Editing a minibinder against a yeast phosphoserine phosphatase

A glutamine on a surface helix is the landmark of this site, on a phosphoserine phosphatase from Saccharomycodaceae, and two helices of a 75-residue minibinder meet over it. All structures and effects described here come from computation, and none has been tested at the bench.

Target sequence: MAYLTIIANNDSFDEKYLNEFLKINKLETFKQIVLSSNKAIRFELPENTDIFTQHDIQYPEDKPENLVAVVNNYNKFKPELAIFDMDSTLIYQEVIELIAFYANVEDKVKEITDRAMNNEIDFKESLTLRCSLLTGVPLETLYQEIIKKIVVTEGVPEFVKFLKGLGCKTGVISGGFEPFAKYIQQQLSLDYMKANNLVIEEGKLTGGLTGEIVDGQCKAVTLKRLAQENNIDIEKTLMVGDGGNDLLAMAAAGYGVAWNAKPAVQIQAPSRLNSKNMIDIAYIFGYNDEEIKNLI

Starting binder: NRYRKFLKRNIKILKKLAKEDPAFKSTLKQAESLLDEIDKQGGDLDDDDIEFLKDMGNFIAAHEEGVDKEYEKKK

The glutamine is Gln268. Near it the target offers a nonpolar patch formed by Leu247, Leu248, Ala251 and Ala252, with polar residues such as Asp215, Gln217 and Glu235 around the edge. The binder's first helix brings Arg2 to Glu235 and lays Tyr3 and Phe6 on the patch, while its third helix runs from Gln217 past Leu248 and Gln268 to Ala264. Each mutant is built on the best design so far and compared with it. Edits always refer to the binder.

The first mutant, p.Ile60Tyr, scores below the starting design. Ile60 rests against the target's Gln268, and with tyrosine there the binder can no longer be placed reliably. A long aromatic ring may need more room than this spot allows.

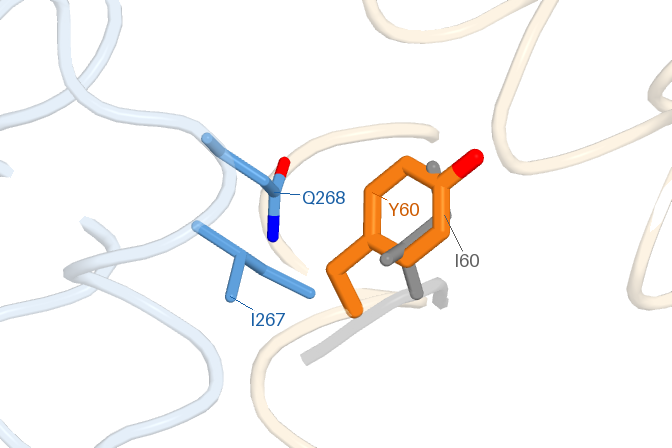
The p.Ile60Tyr edit laid onto the earlier pose near Ile267 and Gln268, with the old side chain gray, the new one orange and target residues blue. Throughout, dashed lines are the polar contacts of just the one model drawn; the text goes by what most predictions agree on, which may be fewer bonds.

At the same position, p.Ile60Glu is expected to hurt binding. The binding mode again becomes uncertain, this time with a charge replacing the hydrocarbon next to Gln268. Together, the two results suggest a preference for a compact nonpolar side chain, so Ile60 stays.

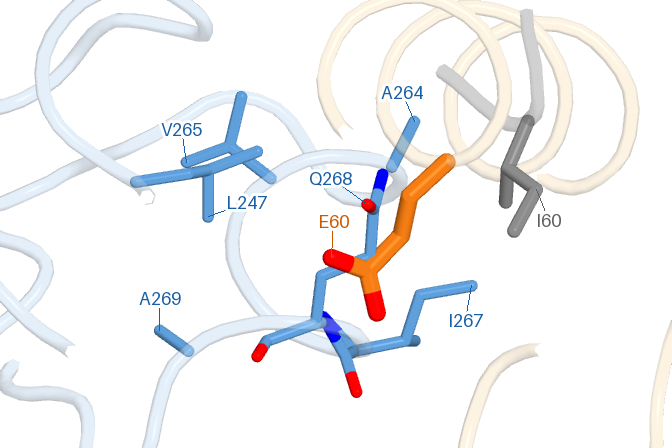
The p.Ile60Glu edit laid onto the earlier pose, with target Leu247, Ala264, Ile267 and Gln268.

Combining p.Glu65Met with p.Asp68Trp gives a mutant that scores below the start. Glu65 lies against the target's Met117, while Asp68 has no regular partner. Swapping both acids for hydrophobic residues leaves no dependable model of the complex, and either edit could be responsible.

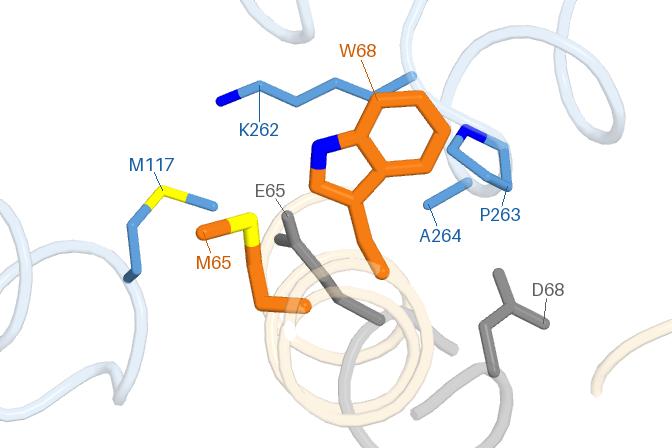
The p.Glu65Met and p.Asp68Trp edits near target Met117, Lys262, Pro263 and Ala264.

The edit p.Lys54Leu is expected to help. Lys54 forms a salt bridge with the target's Asp215 and leans on Leu248. Leucine gives up the bridge but keeps the Leu248 contact, and the binder's Tyr3 now reaches the target's Lys224. The bridge may not repay the cost of fitting a long, charged chain here. This becomes the best design so far.

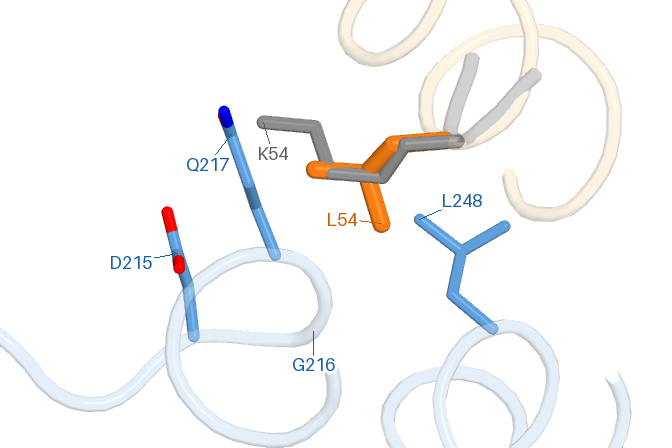
The p.Lys54Leu edit beside target Asp215, Gly216, Gln217 and Leu248.

With p.Leu54Ser, the mutant scores above the leucine version. Serine only grazes the target's Gly216, Gln217 and Leu248, but the backbone of binder Asp47 gains a hydrogen bond to Gln217, while binder Arg9 loses touch with Pro270. A plausible reading is that a small side chain lets this stretch of helix settle against the target. Ser54 is carried forward.

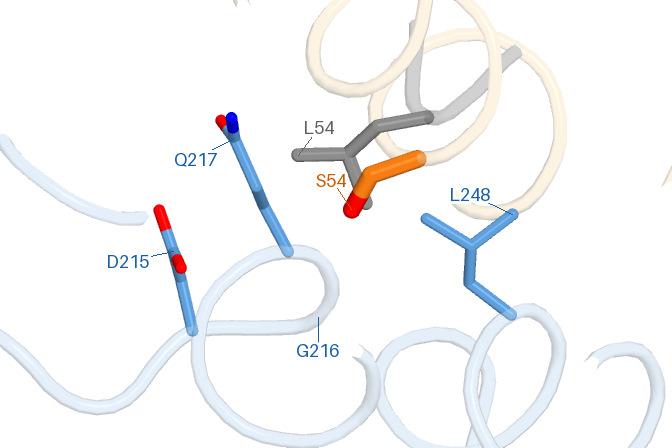
The p.Leu54Ser edit with target Asp215, Gly216, Gln217 and Leu248.

Shortening an acid with p.Glu64Asp is expected to make little difference. In the best design so far, Glu64 touches the target's Lys262 and Ala264 and hydrogen bonds to the Ala264 backbone. Aspartate lies against Pro263 and Ala264 without that bond, and binder Val67 loses contact with Ala264 and Ile267. These contacts seem to count for little, and the edit is not kept.

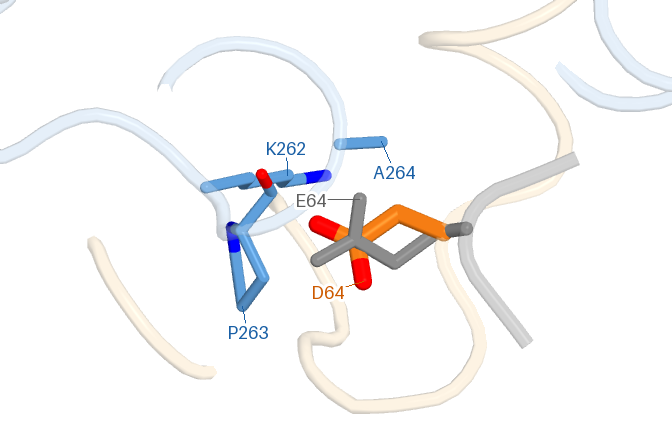
The p.Glu64Asp edit next to target Lys262, Pro263 and Ala264.

A mutant joining p.Asp48Glu, p.Ile50Ser and p.Glu64Asp scores above the best design so far. Where Ile50 simply rests on the target's Gln217, Ser50 hydrogen bonds to it, a natural pairing of hydroxyl and amide. Residue 48 has no lasting contact before or after, and residue 64 loses its hold on Lys262 and Ala264. Since p.Glu64Asp alone is neutral, the gain probably involves the other edits, though their shares cannot be separated. All three are kept.

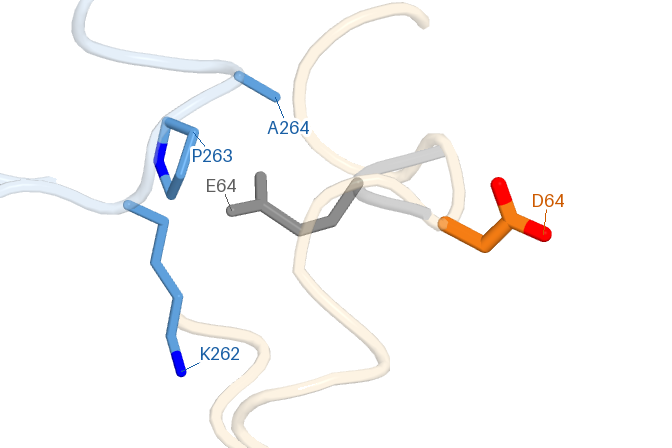
The p.Glu64Asp edit of the triple mutant, with target Lys262, Pro263 and Ala264.

Together, p.Arg2Val, p.Asn10Glu and p.Glu65Met are expected to hurt badly. Arg2 makes a salt bridge with the target's Glu235, touches Ile234 and Ala252, and hydrogen bonds to the backbones of Ala252 and Ala253. Valine can supply none of those polar links. Binder Asn10 sits against Gln268, and Glu65 by now has no steady partner. The mutant has no trustworthy placement, and losing the arginine is a likely but unisolated cause.

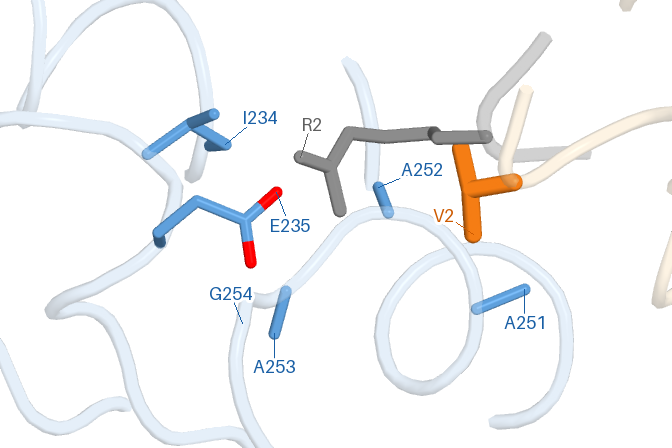
The p.Arg2Val edit laid onto the earlier pose, with target Ile234, Glu235, Ala252 and Ala253.

The conservative edit p.Arg2Lys scores about level with the best design so far. The binder shifts, but lysine keeps the salt bridge to Glu235, the contact with Ala252 and the hydrogen bond to the Ala253 backbone. A long, positive side chain appears to be enough here. With nothing gained, Arg2 remains.

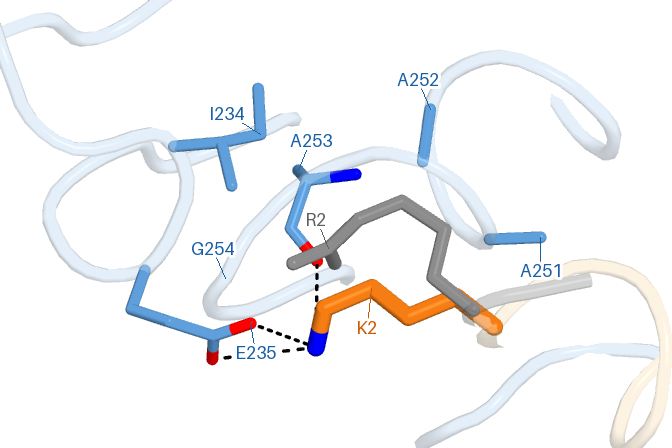
The p.Arg2Lys edit facing target Glu235, Ala252 and Ala253.

For p.Asn58His, the score falls below that of the best design so far. Asn58 fits against the target's Gly244 and hydrogen bonds to the backbone of Asn245. Histidine merely brushes both, and the binder moves. The bulkier ring probably cannot reproduce the geometry of the small amide, so Asn58 is retained.

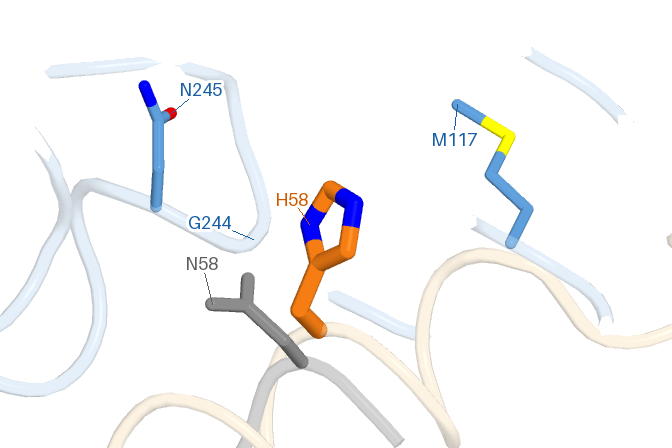
The p.Asn58His edit near target Met117, Gly244 and Asn245.

Back at position 54, p.Ser54Phe is expected to hurt a great deal. Serine now nestles against the target's Gly216 and Leu248. With phenylalanine the binder docks differently, and the ring ends up against Gly244, Leu247, Lys262 and Ala264. It presumably does not fit the original space, and its new contacts come with a much poorer arrangement.

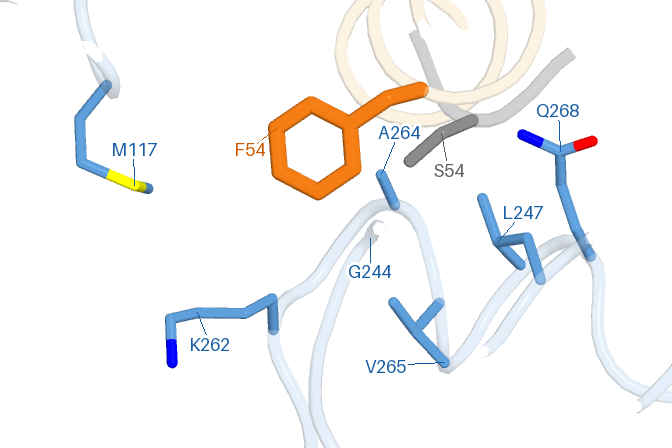
The p.Ser54Phe edit, with the old binder laid onto the new pose, near target Gly244, Leu247, Lys262 and Ala264.

The combination of p.Arg9Phe, p.Ser50Trp and p.Glu72Val scores far below the best design so far. It removes the hydrogen bonds from Arg9 to the target's Gln268 backbone and from Ser50 to Gln217, and replaces an acid that only skims Lys262. No convincing complex emerges. Trading hydrogen-bonding groups for large rings could explain this, but no single edit can be blamed.

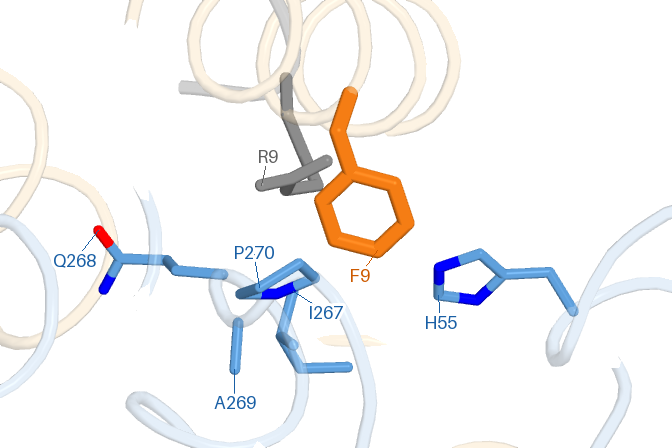
The p.Arg9Phe edit beside target Ile267, Gln268, Ala269 and Pro270.

Pairing p.Arg2Glu with p.Glu51Asp is expected to hurt severely. The binder's position becomes uncertain. Glu51 has only a glancing contact with the target's Gln217, whereas the edit at position 2 puts a negative charge where Arg2 pairs with Glu235. Repulsion is the likelier explanation and agrees with the tolerance for lysine, although the edits are not tested apart.

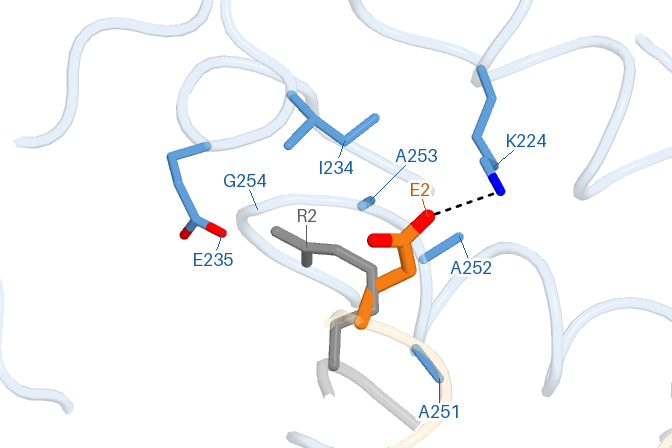
The p.Arg2Glu edit with target Lys224, Glu235, Ala252 and Ala253.

Restoring the original residue with p.Ser54Lys gives a score far below the best design so far. The close fit of serine against Gly216 and Leu248 gives way to a complex that cannot be modelled with confidence. Lysine is accommodated in the starting design, so the surrounding edits may have left it less room. Leucine, phenylalanine and lysine have each fared worse than serine, which points to size as the constraint.

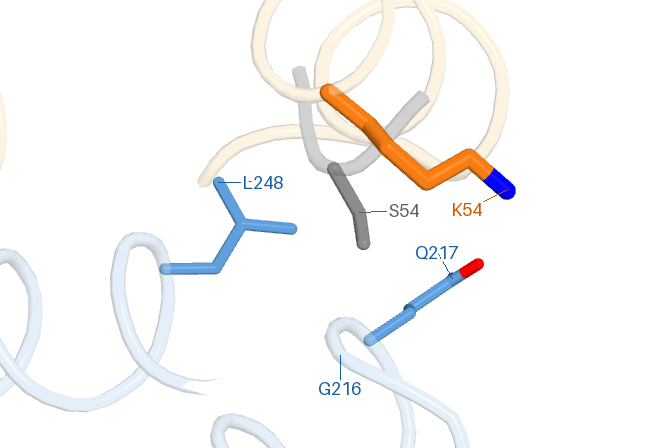
The p.Ser54Lys edit near target Gly216, Gln217 and Leu248.

A mutant carrying p.Leu53Phe and p.Glu72Arg scores well below the best design so far. Leu53 makes a hydrophobic contact with the target's Leu248, and Glu72 lies just within reach of Lys262. With both changed, no reliable binding mode is found. The ring might crowd Leu248, the arginine might repel Lys262, or both.

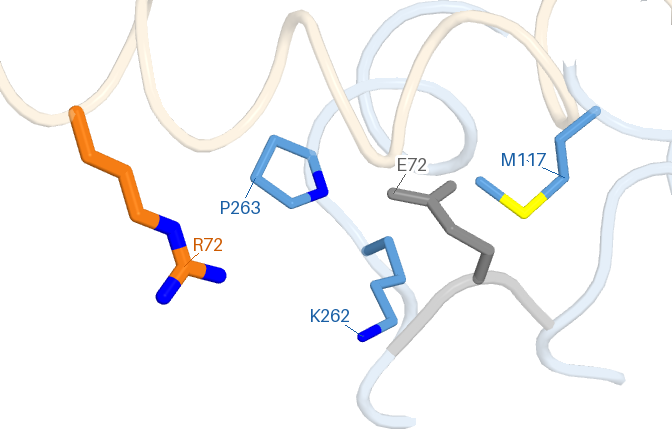
The p.Glu72Arg edit laid onto the earlier pose, with target Met117, Lys262 and Pro263.

Taken together, p.Ala61Ser and p.Tyr71Phe are expected neither to help nor to hurt. Ala61 lightly touches the target's Gly244, Ala264, Val265 and Gln268, and serine there hydrogen bonds to Gln268. Phe71 reaches Ile267, where tyrosine has no consistent contact, and binder Asp64 meets Lys262. The contacts do not explain why these additions bring no gain, and neither edit is adopted.

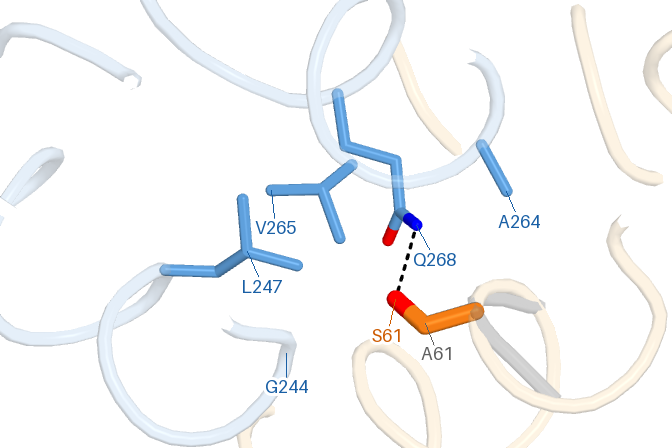
The p.Ala61Ser edit among target Gly244, Ala264, Val265 and Gln268.

With p.Asn10Gln and p.Glu51Gly, the mutant scores above the best design so far. Asn10 only leans on the target's Gln268, while the longer Gln10 hydrogen bonds to it. Position 51 stays in faint contact with Gln217. The binder shifts, bringing its Phe6 against Gln268 and its Arg2 against Ala251 and Gly254. In exchange, Arg2 loses Ile234 and its bond to the Ala252 backbone, and Tyr3 loses a hydrogen bond to Lys224. The new amide pairing may contribute, but so may removing the side chain at 51. Both edits are kept.

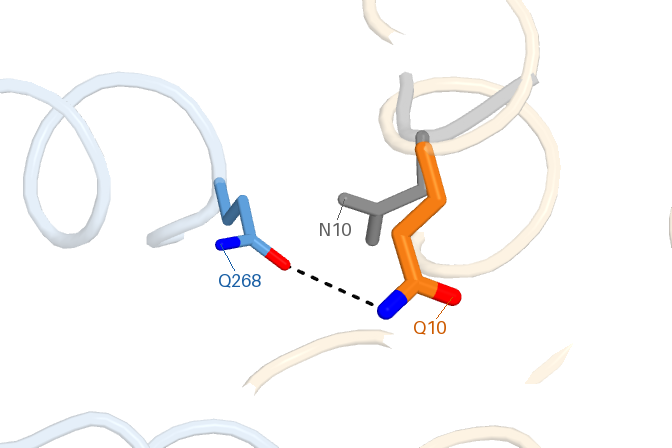
The p.Asn10Gln edit next to target Gln268.

That mutant is the best design overall. It scores far above the start, has a confidently predicted interface, and carries p.Asn10Gln, p.Asp48Glu, p.Ile50Ser, p.Glu51Gly, p.Lys54Ser and p.Glu64Asp.

Final binder: NRYRKFLKRQIKILKKLAKEDPAFKSTLKQAESLLDEIDKQGGDLDDEDSGFLSDMGNFIAAHDEGVDKEYEKKK

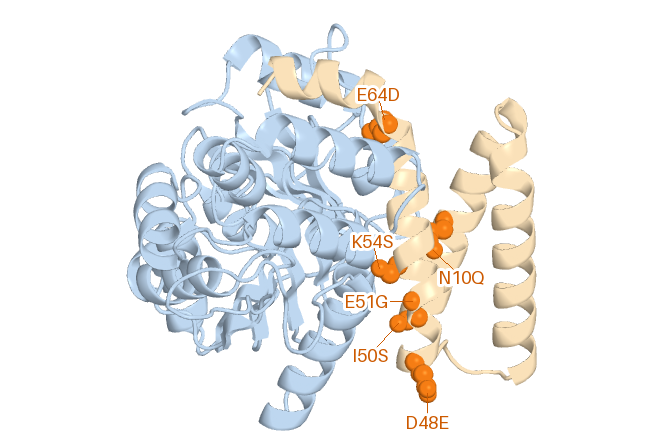
The whole final complex, with the target pale blue, the binder pale orange and the side chains that differ from the start as orange spheres.

The predictions favor a binder that surrounds the target's Gln268 and covers the patch at Leu248. Around Gln268, that means hydrogen bonds from Arg9, Gln10 and the Gly57 backbone, with nonpolar support from Phe6, Ile13 and a compact Ile60. The patch is covered by the binder's aromatic Tyr3 and Phe6 and aliphatic Leu53, though the two rings are never varied here. Position 2 calls for a long positive side chain, arginine or lysine, facing the target's Glu235, and position 58 for a small amide that can reach the Asn245 backbone.

Along the target's Gly216, Gln217 and Leu248, the predictions favor small residues, most clearly serine at 54. Ser50 and Gly51 fit that pattern but arrive alongside other edits. In the final model Ser50 rests on Leu248, the backbones of binder Asp47 and Glu48 hydrogen bond to Gln217, and Asp47 forms a salt bridge with Lys224. Position 64 accepts either acid. The predictions argue against large side chains at 54, histidine at 58, and tyrosine or glutamate at 60. On the weaker evidence of combined edits, they also discourage losing the positive charge at 2 or adding aromatic bulk at 9, 50 or 53.